Designing a minibinder against immunity protein 53

The target is immunity protein 53 of a polymorphic toxin system from Actinomycetes. The site consists of short strands, neighboring loops rich in glycine, and a few helical residues, and our binder is a miniprotein of 94 residues. Every structure and outcome here is computed, and none has been measured.

The target sequence: MDHADSQPLRLIGYWAGSTAPDWPDPKNFVDATWDRLERETIADYLRCGFIHRAFGGLSTCRFCGRENGALELSDGVWLWPDGLAHYVDDHDVRLPAEFVDHALEYLEKLGDADRDVAWWRAQTSPASGKPR

The starting binder: REASGLSNEEKAELVQELLLEMIRTGEFKEKGKLDREELAGLLTDEELEFFDAAVRVVEYQAKSNKRRAAQAALVFAYQIFIDGDFEFDADKFQ

Each step is made on the best design so far, called the reference, and compared with it.

We begin with F88M in the binder's tail, where Phe88 rests on target Gly56 and forms a backbone hydrogen bond with Gly57. Which binds more strongly, variant or reference? Neither; they are predicted to be equivalent, so the reference stays. Methionine keeps both interactions, suggesting that the aromatic ring is dispensable.

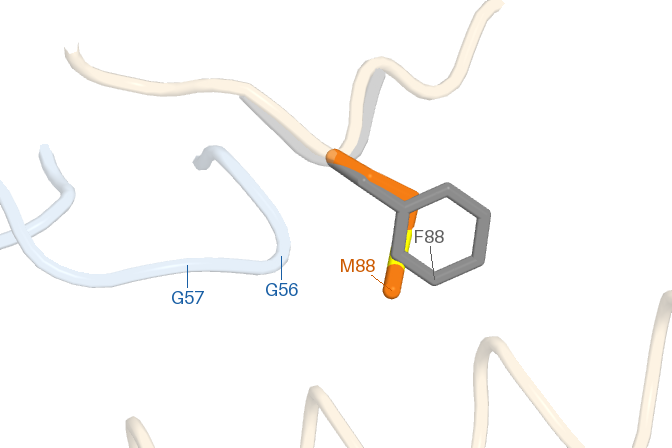
F88M beside target Gly56 and Gly57, with the old side chain in gray, the new one in orange and target residues in blue. In every panel, a dashed line is a polar contact in that particular model; some don't hold up in repeat predictions, and the text doesn't count them.

Gln71, in the binder's fourth helix, only grazes target Ile51. Does Q71V do anything to binding? Yes, it weakens predicted binding and is dropped. Valine settles against Ile51, while binder Arg68 loses its contacts with target Ile51 and Gly49, and binder Tyr60 its hydrogen bond to target Glu67. The new hydrophobic contact may cost more nearby than it brings.

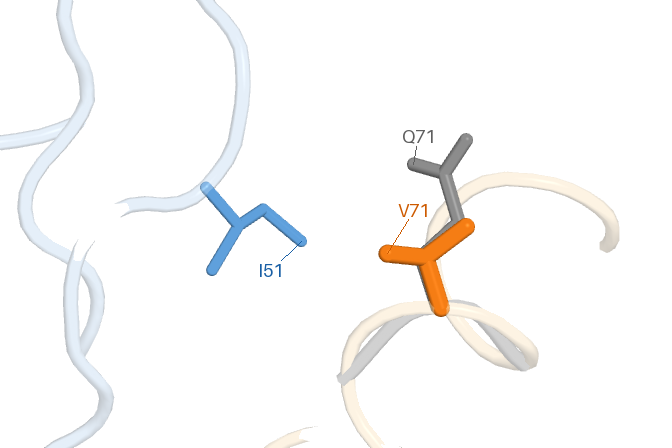
Q71V beside target Ile51.

Binder Arg68 itself hydrogen bonds to the backbone of target Arg47 and Gly49 and lies across Ile51 and Leu71. Does R68N improve or worsen binding? It worsens it, by prediction, so arginine stays. Asparagine retains only the Leu71 contact, although binder Arg67 picks up the bond to Arg47. The shorter side chain probably cannot span the hydrophobic patch and reach the backbone beyond.

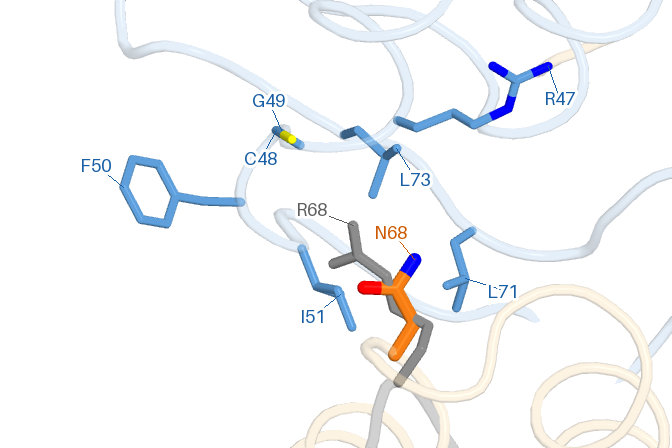
R68N among target residues including Arg47, Gly49, Ile51 and Leu71.

Now take V57F, Q79N and F86Y together. Binder Val57 sits against target Gly56 and Ala70, binder Gln79 bonds to the backbone of target Ala54, and binder Phe86 touches Gly56. How does this variant rank against the reference? The reference is predicted to bind far more strongly and is retained. The variant cannot be placed reliably on the target, leaving no contacts to interpret. Crowding by the larger residue at 57 is plausible, but no single substitution can be blamed.

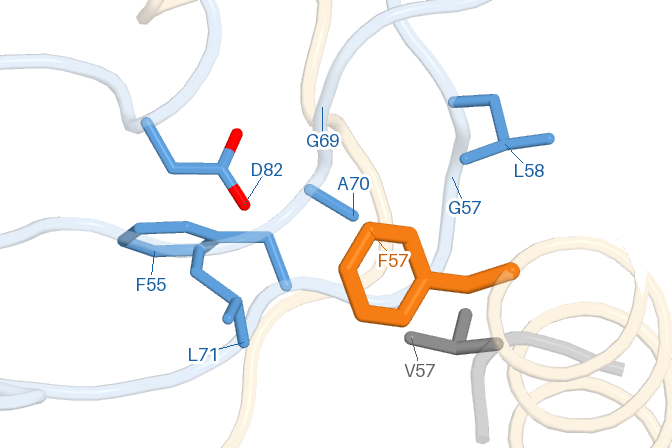
V57F with target residues including Phe55, Gly57, Leu58 and Ala70.

In the binder's third helix, Gln61 touches target Leu71 and hydrogen bonds to Asp82. Does Q61Y make any difference? Yes, it strengthens predicted binding and gives us a new reference. Tyrosine keeps both interactions, leans against Asp82 and adds a hydrogen bond to the backbone of target Ala70. Its ring likely fills the space better while presenting a hydroxyl to polar partners.

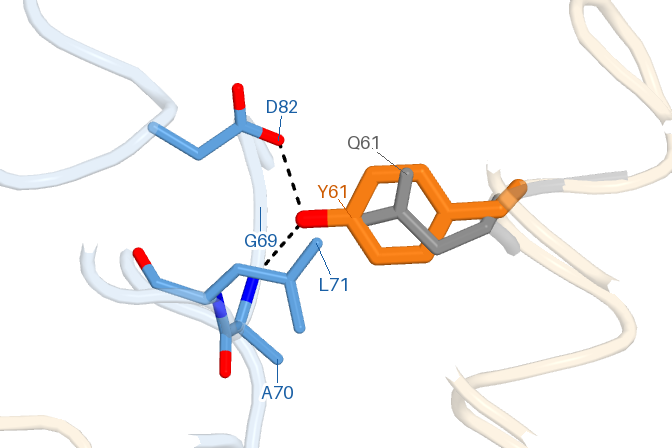
Q61Y with target Gly69, Ala70, Leu71 and Asp82.

Ile80, in the binder's fourth helix, has no lasting contact with the target. Does I80F help or hurt? Neither; it looks neutral in the prediction and is set aside. Phenylalanine finds no partner either, so its extra surface presumably goes unused.

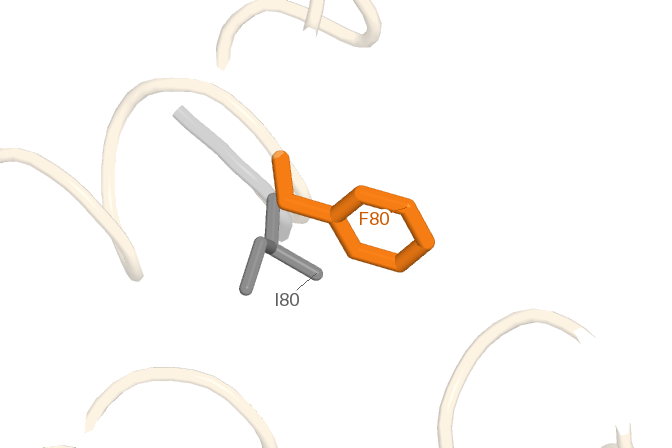
I80F, with no target residue close enough to show.

Return to binder Tyr61, with its contacts to target Ala70, Leu71 and Asp82, and try Y61H. Which binds more strongly? The reference does, as modelled, so tyrosine remains. Histidine touches Leu71 but loses the hydrogen bonds. A ring alone seems insufficient: glutamine and tyrosine both reach Asp82, and tyrosine reaches Ala70 too.

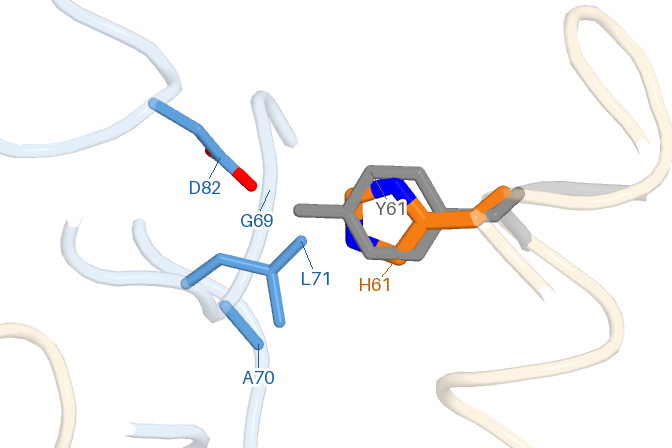
Y61H with target Gly69, Ala70, Leu71 and Asp82.

Asp85 in the binder's tail forms a salt bridge with target Arg53. Does D85Q affect binding at all? Not really; the computed effect is neutral, and the reference stands. Glutamine gives up the bridge and makes no stable contact in return. Perhaps the charged pair gains little over interacting with water.

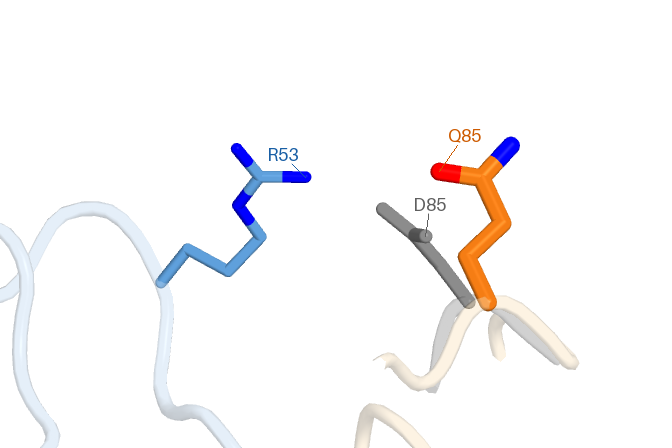
D85Q beside target Arg53.

The next step combines A72V, F88L and K92L. Binder Ala72 brushes target Ile51 and Leu71, binder Phe88 meets target Gly56 and Gly57, and binder Lys92 skims target Trp23. Does the combination improve or worsen binding? Neither, by prediction, and it is not kept. Val72 rests on Leu71, Leu88 holds only the backbone bond to Gly57, and Leu92 grazes target Thr19 and Trp23. Binder Arg68 loses contact with target Gly49 and Leu71. The effects may each be small, or they may cancel.

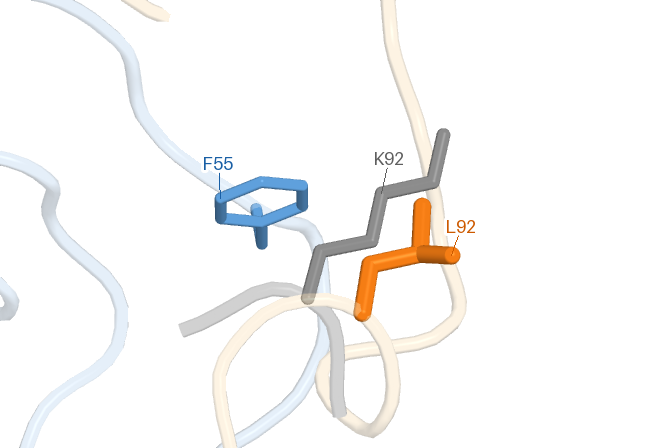
K92L with target Phe55.

What about A72V alone, enlarging the alanine that just reaches target Ile51 and Leu71: is variant or reference stronger? They look equivalent in predicted binding, so the reference is unchanged. Valine again meets Leu71, while binder Arg68 lets go of target Gly49, Ile51 and Leu71. One side chain's gain may offset its neighbor's loss.

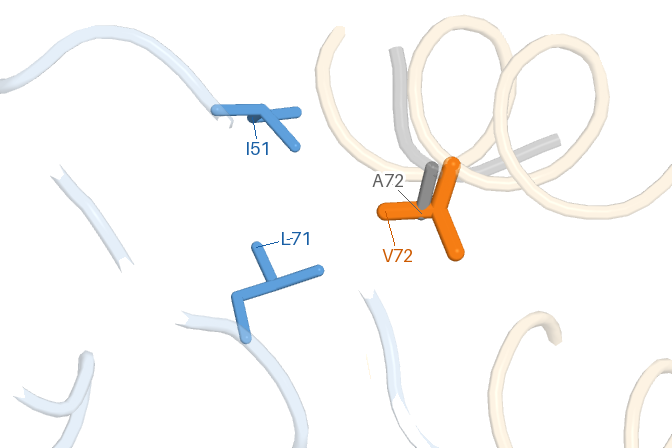
A72V beside target Ile51 and Leu71.

Near the tip of the binder's tail, Phe93 lies against target Phe55. Does F93Y change anything? Not really; predicted binding is about the same, and phenylalanine stays. Tyrosine preserves the contact, and its hydroxyl apparently finds nothing useful to do.

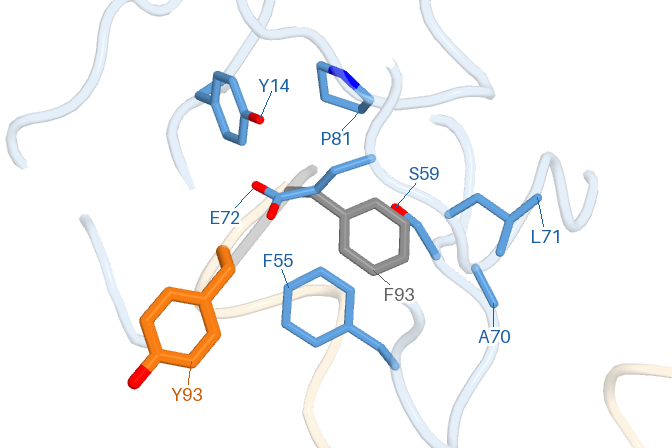
F93Y among target residues including Tyr14, Phe55, Ser59 and Pro81.

Tyr60, in the binder's third helix, covers target Leu58, Glu67, Asn68 and Gly69, and hydrogen bonds to the backbone of Glu67 and Gly69. Does Y60D improve or worsen binding? It is predicted to worsen it and is discarded. Aspartate keeps only the Leu58 contact and brings a negative charge close to Glu67. Lost surface, lost bonds and repulsion probably all contribute.

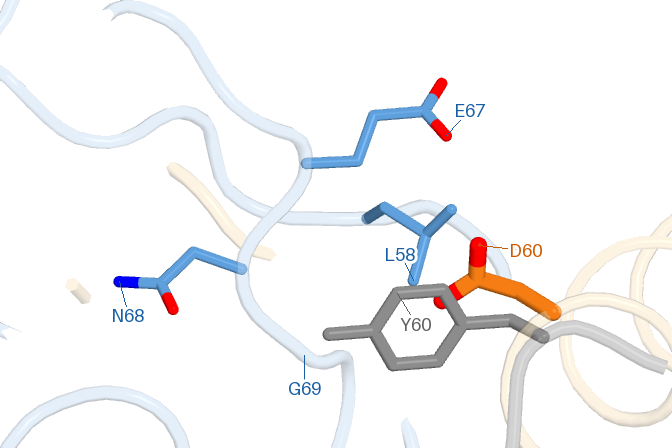
Y60D with target Leu58, Glu67, Asn68 and Gly69.

Back at binder Gln71, lightly touching target Ile51, how does Q71L rank against the reference? The reference is expected to bind more strongly, so glutamine stays. Leucine presses on Ile51, and binder Arg68 loses Ile51 and Gly49, though it gains a salt bridge with target Asp82. Both hydrophobic replacements at 71 may therefore hurt by displacing Arg68. Yet A72V removes those contacts without a predicted penalty, so this explanation is incomplete.

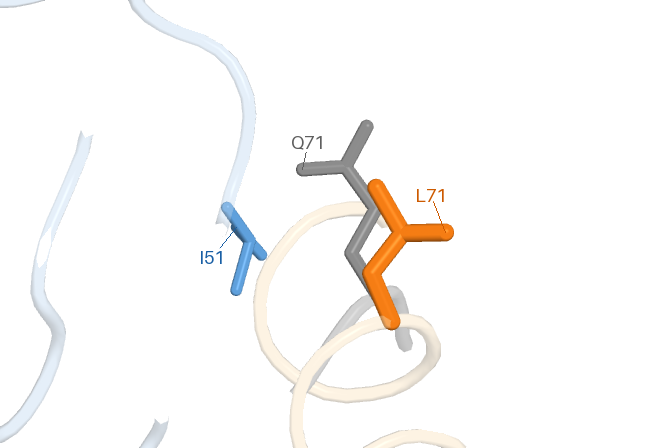
Q71L beside target Ile51.

Consider A12K, N65D and A72T together. Ala12 in the binder's first helix and Asn65 in a binder loop make no persistent target contact, while Ala72 brushes target Ile51 and Leu71. Do these substitutions do anything? Yes, they strengthen predicted binding, and all three enter the reference. Thr72 rests against Leu71, and binder Gln94 trades target Ser59 for Tyr14. Lys12 and Asp65 have no steady partners, though their charges could act at a distance. Since valine at 72 reaches Leu71 without benefit, that contact does not explain the gain, and the credit belongs to the set.

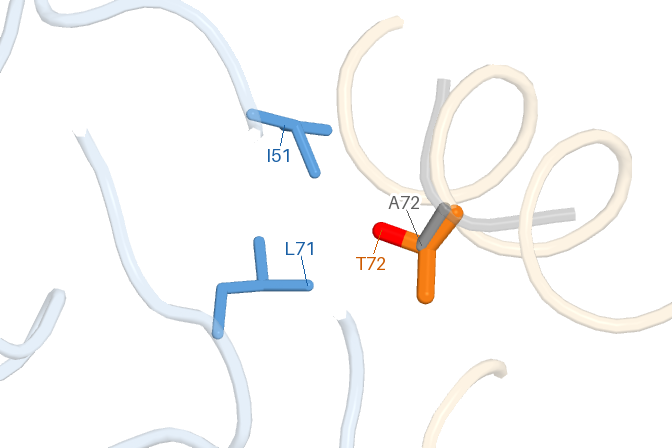
A72T beside target Ile51 and Leu71.

Binder Lys92 now just skims target Thr19. Does K92L on its own help or hurt? Neither; it is modelled as neutral, and lysine stays. Leucine makes fuller contact with Thr19, but a small polar residue on a loop may offer little hydrophobic reward.

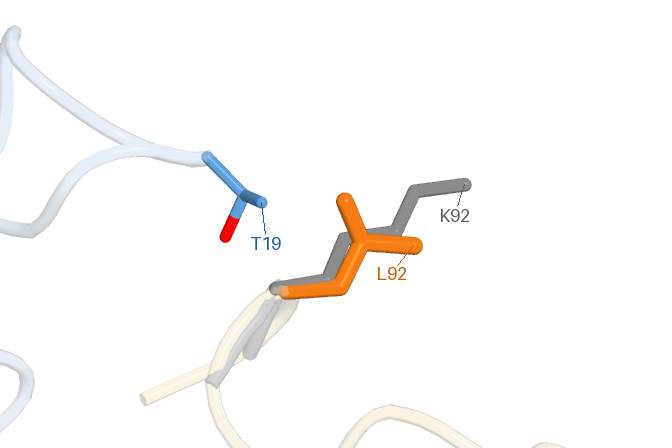
K92L beside target Thr19.

Phe76, in the binder's fourth helix, lies over target Ala54, Phe55 and Gly56. Set F76L against the reference: which binds more strongly? The variant appears stronger in the prediction and becomes the reference. Leucine keeps Ala54 and Phe55 but releases Gly56. Meanwhile binder Val57 reaches target Gly57, and the backbone of binder Lys92 bonds to target Thr19. A smaller hydrophobic side chain may let its surroundings settle closer.

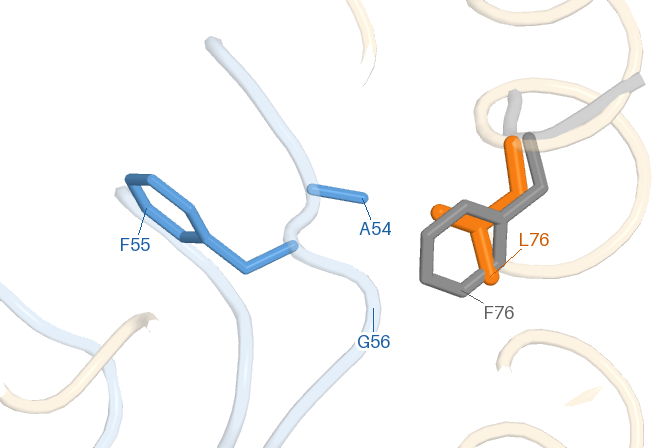
F76L with target Ala54, Phe55 and Gly56.

Binder Arg67, in the same helix, has no regular partner on the target. Does reversing its charge with R67E do anything? Not really; predicted binding holds level, and the substitution is left out. Glutamate also stays unengaged, and although binder Tyr60 loses its touch on target Asn68, the charge here seems to matter little.

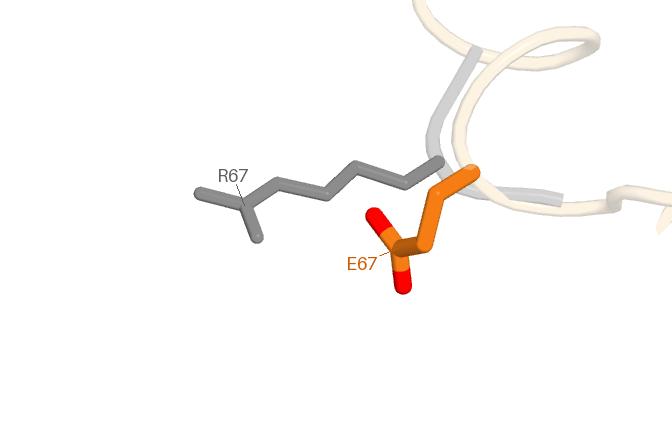
R67E, with no target residue near enough to show.

The best design carries A12K, Q61Y, N65D, A72T and F76L. It is predicted to bind far better than the start, with a confidently modelled interface.

Its sequence: REASGLSNEEKKELVQELLLEMIRTGEFKEKGKLDREELAGLLTDEELEFFDAAVRVVEYYAKSDKRRAAQTALVLAYQIFIDGDFEFDADKFQ

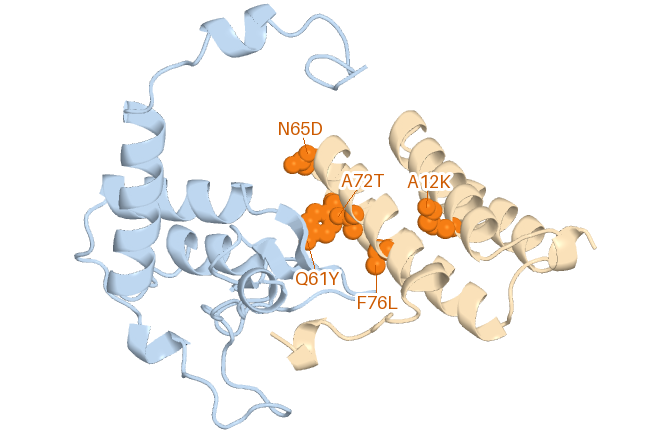
The whole final complex, with the target in pale blue, the binder in pale orange and side chains that differ from the start as orange spheres.

So what does this target want? The predictions favor side chains that cover its surface while hydrogen bonding to its backbone: binder Tyr60 at target Glu67 and Gly69, binder Tyr61 at target Ala70 and Leu71, with a further bond to the Asp82 side chain, and binder Arg68 reaching across target Ile51 to Arg47 and Gly49. On the binder they also favor leucine over phenylalanine at 76, glutamine at 71, and Lys12, Asp65 and Thr72 as a group. The tail pairs its backbone with target Gly56 and Gly57 and tolerates the substitutions tried at 85, 88, 92 and 93.

The predictions argue against shorter polar residues at binder positions 60, 61 and 68, particularly an acid facing target Glu67, against valine or leucine at 71, and against combining V57F, Q79N and F86Y. They give little reward for simply adding a hydrophobic contact, so judge each one together with what happens to its neighbors.